# Replacements in a minibinder against a DUF4280 domain

A glutamate stood out at the binding site, a negative charge on a target strand with valine and isoleucine close by. The target was a DUF4280 domain-containing protein from Planctomycetes bacterium Pan216, and the binder was an 86-residue minibinder. Every structure and outcome here came from computation, and none from experiment.

Target sequence: MGKPIVVEGAKCACNQEEKSTQKPLKVTSQNVETINDKTVATIMDCIPIANVPSFGTCKILTLQANGAKIPCVPVAAGTWSKGSKMYAINGQPALLESDKLRCAIGGTITVKMNPDNKNVVSD

Starting binder: DNSMDPIKLKDKDGNVLIENIFDGDKLEFKVSKNLSKYDVPKKYIKQMEDIVKEYDKLPKTPKTRELIFKKIIAVRKKIRKAALGQ

In the starting model, the binder's first strand paired with the target backbone at V32, T34 and N36. Its third helix laid F69 against target M86, V120 and S122, and brought R76 and R80 to the glutamate, target E33. Each step altered the parent, meaning the best design up to that point. All replacements were in the binder.

## Step 1. D1E/F69R

Scoring D1E/F69R suggested far poorer binding to the target. Binder D1 had only grazed target N119, whereas F69 had rested on a largely nonpolar patch. The variant had no reliable pose to inspect, but putting a charge on that patch seemed the likelier cause.

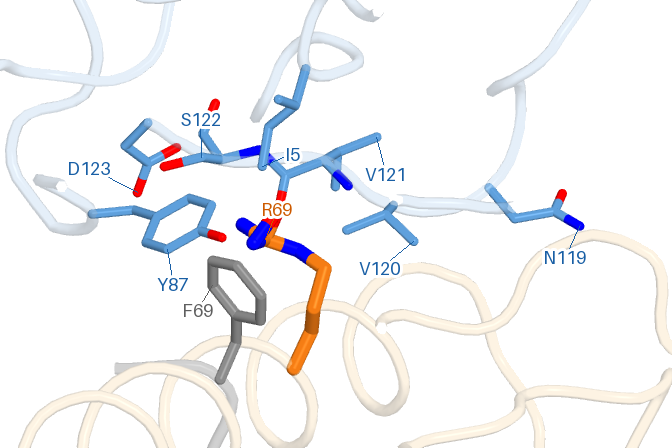
F69R near target I5, Y87 and V120, with the old side chain gray, the new one orange and target residues blue. Only one of the repeated predictions is pictured each time, with dashes for its possible hydrogen bonds; the text counts only contacts that most of the models share.

## Step 2. K8A/F69M/R80E

The takeaway for K8A/F69M/R80E was that predicted binding deteriorated sharply. No dependable pose emerged. Alanine could not keep binder K8's salt bridge to target D37, methionine lacked the ring of F69, and E80 would have faced the like charge of target E33. Any of these could have contributed.

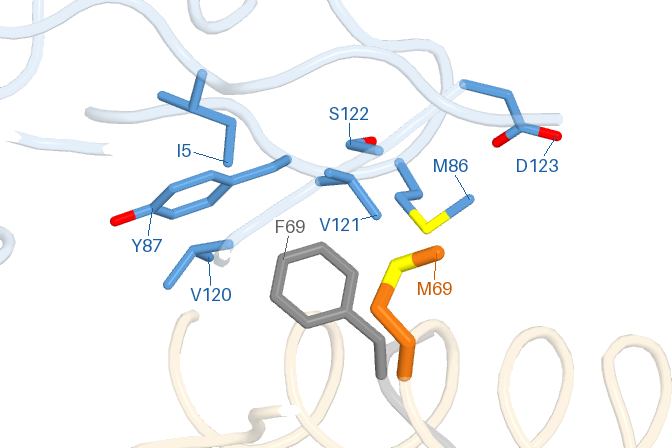
F69M laid onto the parent's pose, near target M86, Y87 and V120.

## Step 3. S3E/K8L/E66L

The predicted affinity conferred by S3E/K8L/E66L roughly equaled the parent's. Binder L8 kept the backbone hydrogen bond to target T34 but lost the salt bridge to D37. Binder L66 traded a like-charge approach to target D123 for packing on M1, G2, V121 and S122, while binder E3 made no lasting contact. Gains and losses may have canceled, and the parent stayed.

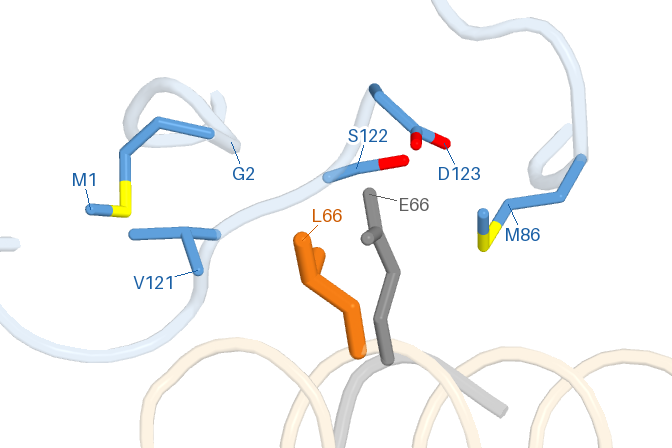
E66L near target M1, G2, V121, S122 and D123.

## Step 4. L84F/Q86L

Carrying L84F/Q86L, the binder was predicted to bind worse than the parent. Binder F84 still touched target V32, and binder L86 kept both the V32 contact and the backbone bond to target N90, adding some packing on N90. The contacts did not explain the decline.

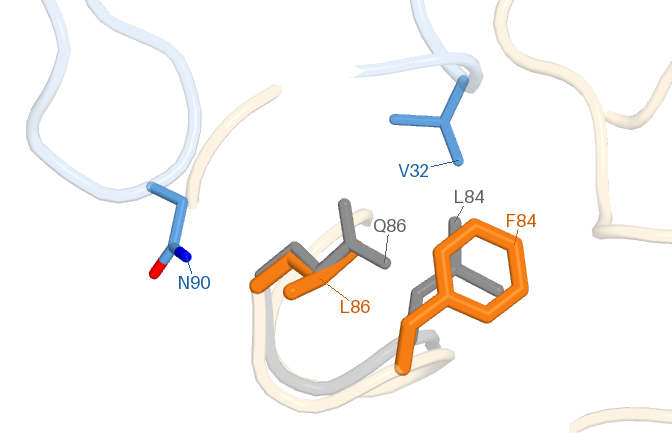
L84F/Q86L beside target V32 and N90.

## Step 5. D1E/R80K

Swapped into the parent, D1E/R80K severely impaired modelled binding. Binder R80 had packed on target E33 and I89, formed a salt bridge with E33 and hydrogen-bonded to the A88 backbone. Lysine kept the salt bridge and reached target N90 but lost the rest, and binder Q86 let go of V32 and N90. Binder E1 had no stable contact. Positive charge at position 80 was apparently not enough, although D1E could not be cleared.

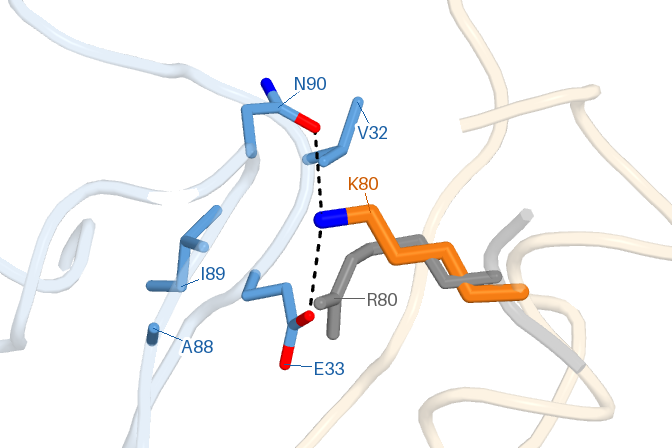
R80K among target E33, A88, I89 and N90.

## Step 6. S3D/I73V

S3D/I73V amounted to an upgrade in predicted binding and became the new parent. Binder S3 had only brushed target N119, whereas D3 made a hydrogen bond to it involving the backbone. Binder I73 had packed on target Y87, and the smaller valine touched both M86 and Y87, perhaps fitting that surface more closely. Neither replacement was tested alone.

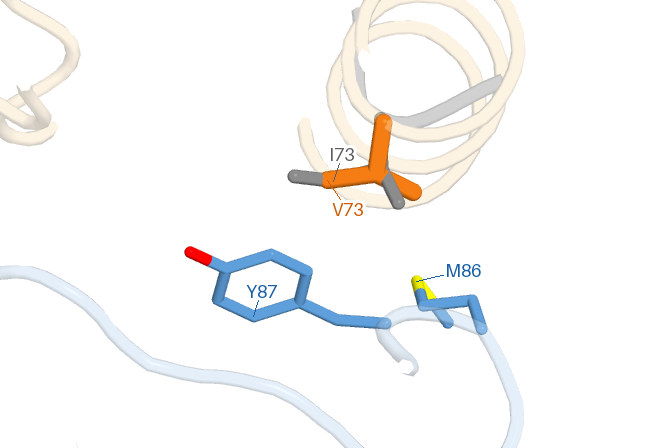
I73V against target M86 and Y87.

## Step 7. K70E/R80Y

Scoring K70E/R80Y pointed to much poorer binding, and the variant could not be placed with confidence. Binder K70 had packed on target M86, where glutamate would offer less nonpolar surface. A stiff tyrosine ring at position 80 probably could not follow arginine's path along target E33.

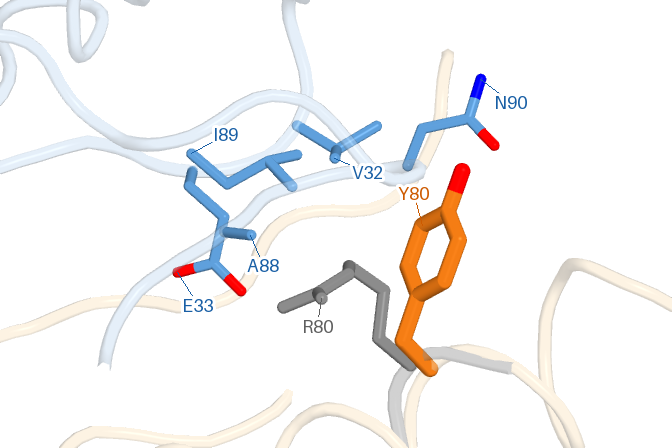
R80Y laid onto the parent's pose, near target E33, A88 and I89.

## Step 8. F69L/R76K

For F69L/R76K, the takeaway was a steep fall in predicted binding. Binder F69 had spanned target M86, Y87, V120 and S122, but leucine reached only V120. Binder V73 also lost target M86, and binder Q86 lost its V32 contact and N90 backbone bond. Since binder K76 kept the salt bridge to target E33, the missing ring was the stronger suspect.

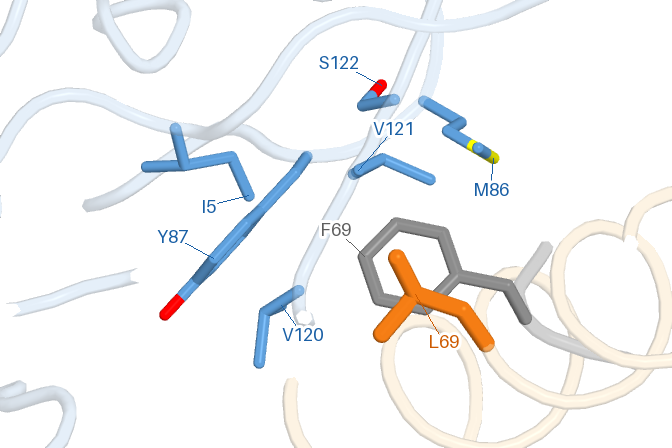
F69L near target M86, Y87, V120 and S122.

## Step 9. K8R/F69Y/Q86S

The computed affinity conferred by K8R/F69Y/Q86S trailed the parent's by a wide margin, with no trustworthy pose. Binder position 8 stayed positive, while serine shortened the side chain that had touched target V32 and N90. Tyrosine kept a ring at position 69, but its hydroxyl may have been hard to accommodate on the nonpolar patch.

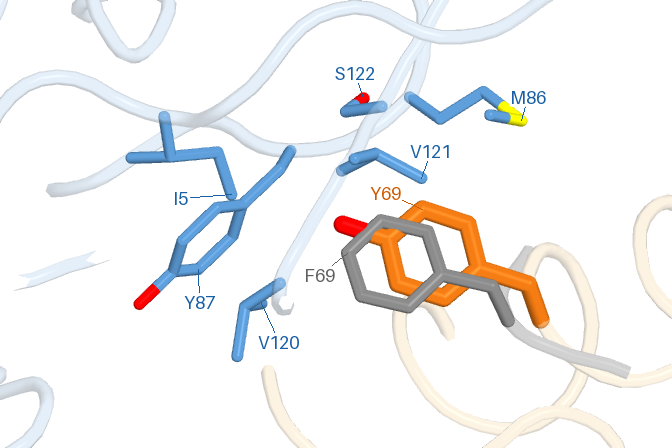
F69Y near target I5, M86, Y87 and V120.

## Step 10. D5F/L84K

With D5F/L84K, the binder was expected to bind far worse than the parent. Binder D5 had hydrogen-bonded to target N119, and phenylalanine merely packed on N36 and N119. Binder K84 gave up leucine's contact with target V32 for a hydrogen bond to N90, and binder R80 and Q86 also lost contacts. Both replacements seemed mismatched, one nonpolar among asparagines and the other charged beside a valine.

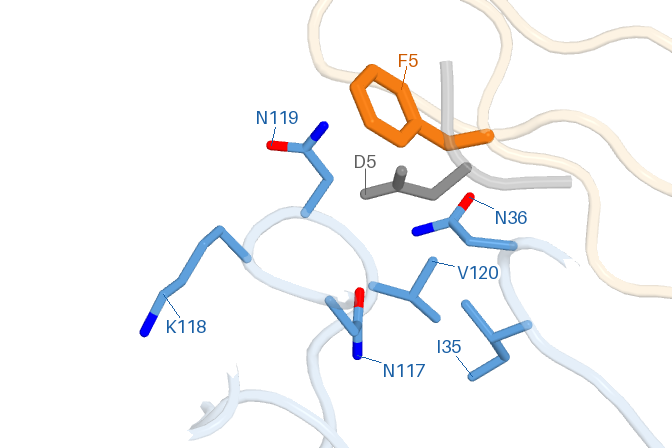
D5F near target N36, N117 and N119.

## Step 11. D3K/R80M

Introduced into the parent, D3K/R80M left predicted binding about the same and was not kept. Binder K3 lost the hydrogen bond to target N119. Binder M80 still packed on target E33 but lost the salt bridge and the A88 and I89 contacts, and binder Q86 lost its backbone bond to N90. Set beside step 5, this suggested that lying against E33 mattered more than charge at position 80, perhaps because binder R76 supplied another salt bridge.

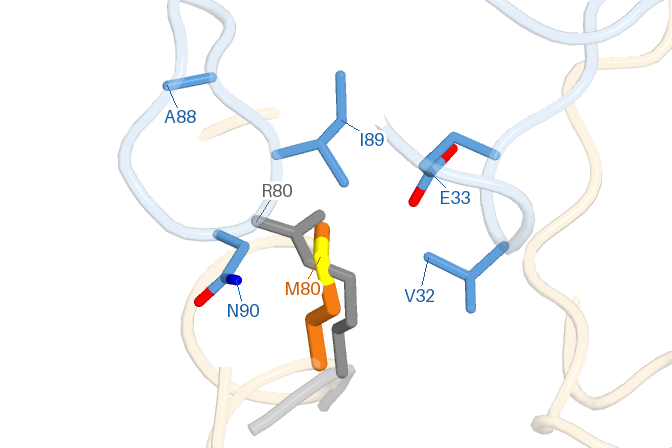
R80M near target E33, A88 and I89.

## Step 12. I7Q/L9E/R76N

I7Q/L9E/R76N was a major downgrade in predicted binding and yielded no credible pose. Binder I7 had packed on target I35 and V120, and binder L9 on V32 and E33. Making both polar probably stripped the strand pairing of its hydrophobic support. Binder E9 would also have put a negative charge near target E33 just as R76N removed a positive one.

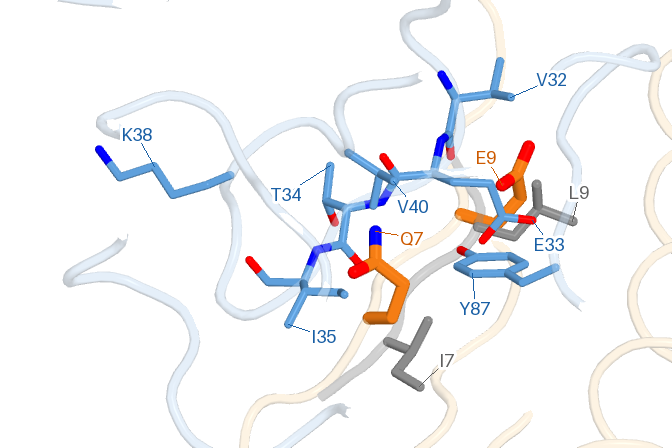
I7Q/L9E laid onto the parent's pose, near target V32, E33 and I35.

## Step 13. E66S/K70S

Scoring E66S/K70S suggested better binding, and this design became the parent. Binder E66 had sat close to the like charge of target D123, and serine hydrogen-bonded to it instead. Binder S70 still packed on target M86. Turning repulsion into attraction plausibly helped, though the pair was not separated, and losing E66 had brought no net gain in step 3.

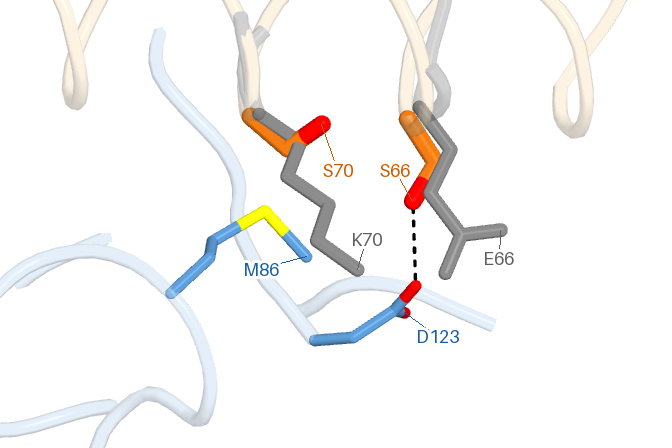
E66S/K70S beside target D123 and M86.

## Step 14. P6K/D39G/S66K

The takeaway for P6K/D39G/S66K was that predicted binding improved, so all three were carried forward. Binder K6 kept proline's backbone bond to target N36 and added another hydrogen bond there, plausibly because lysine has the backbone NH that proline lacks. Binder K66 replaced serine's hydrogen bond to target D123 with packing and a salt bridge. Binder D5 gained target N36 and V120, while D3 lost its bond to N119. Position 39 made no regular target contact before or after, and the credit could not be divided.

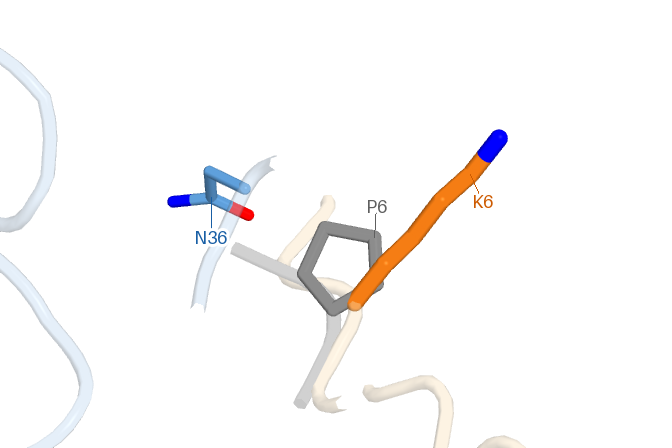
P6K beside target N36.

## Step 15. I7R/K8R

The modelled affinity conferred by I7R/K8R trailed the parent's. Binder R8 reproduced lysine's bonds to target T34 and D37. Binder R7 kept target V120 but lost I35, and binder F69 came away from target I5 and Y87. A charge at position 7 had probably disturbed this nonpolar cluster.

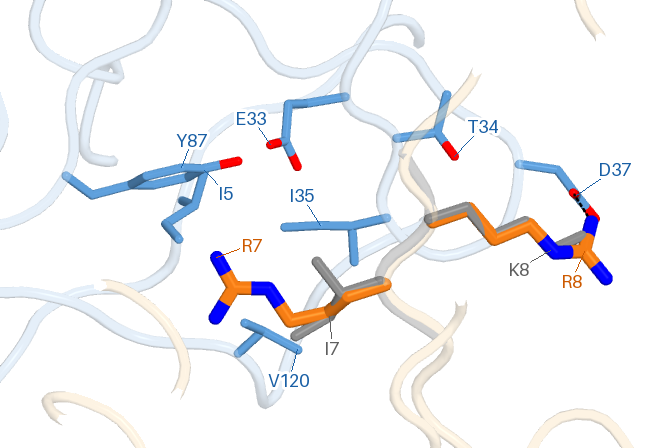
I7R/K8R near target T34, I35, D37 and V120.

## Step 16. E28K/K66R

Carrying E28K/K66R, the binder was predicted to bind like the parent, which was retained. Binder position 28 had no sustained target contact in either form. Binder R66 lost the salt bridge to target D123 and packed on V121, while F69 gained target S122. That salt bridge therefore appeared replaceable.

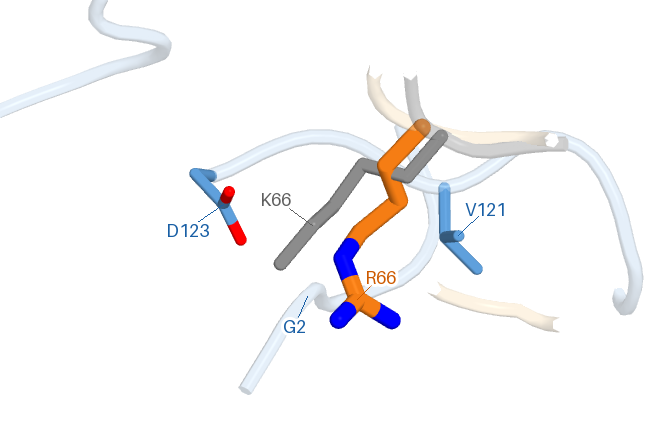
K66R near target G2, V121 and D123.

## Step 17. K77R/Q86D

Swapped into the parent, K77R/Q86D did not appreciably alter predicted binding and was set aside. Binder position 77 stayed without a firm target contact. Binder D86 lost target V32 but still packed on N90, and hydrogen-bonded to its backbone in place of the earlier backbone pairing. Binder R80 stopped packing on target E33 yet kept its salt bridge, so that packing was not indispensable either.

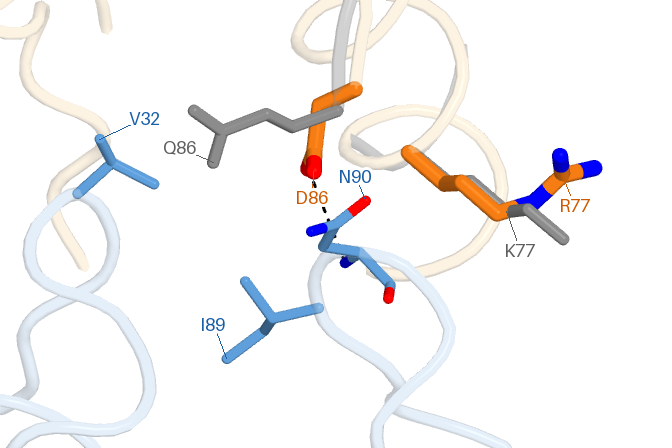
K77R/Q86D near target V32, I89 and N90.

## What the predictions favored

The best design came from step 14 and differed from the start by S3D/P6K/D39G/E66K/K70S/I73V. Its predicted binding was far better than the starting binder's, with a confidently modelled interface.

Final binder: DNDMDKIKLKDKDGNVLIENIFDGDKLEFKVSKNLSKYGVPKKYIKQMEDIVKEYDKLPKTPKTRKLIFSKIVAVRKKIRKAALGQ

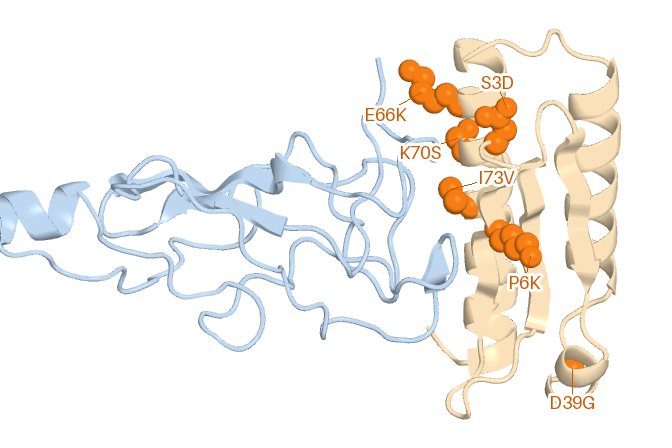
The whole final complex, with the target pale blue, the binder pale orange and the side chains that differed from the start as orange spheres.

The predictions favored a binder strand paired with target V32, T34 and N36. Along it, binder D5 offered hydrogen bonds to target N36 and N119, K6 a backbone free to bond with N36, and I7 and L9 nonpolar cover for target I35, V120 and V32. Binder K8 paired with target D37, though a design without that bridge held level.

On the helix, they favored phenylalanine at binder position 69 against target I5, Y87 and V120, with small S70 and V73 on target M86 and leucine at 84 on target V32. Binder R76 and R80 met target E33, with methionine also tolerated at 80. Near target D123, serine or lysine at binder position 66 accompanied gains.

Because replacements always came in groups, the cautions remained inferences. The predictions argued against replacing binder F69, putting polar or charged side chains at 7 or 9, placing phenylalanine at 5, using lysine or phenylalanine at 84, and using glutamate, lysine or tyrosine at 80.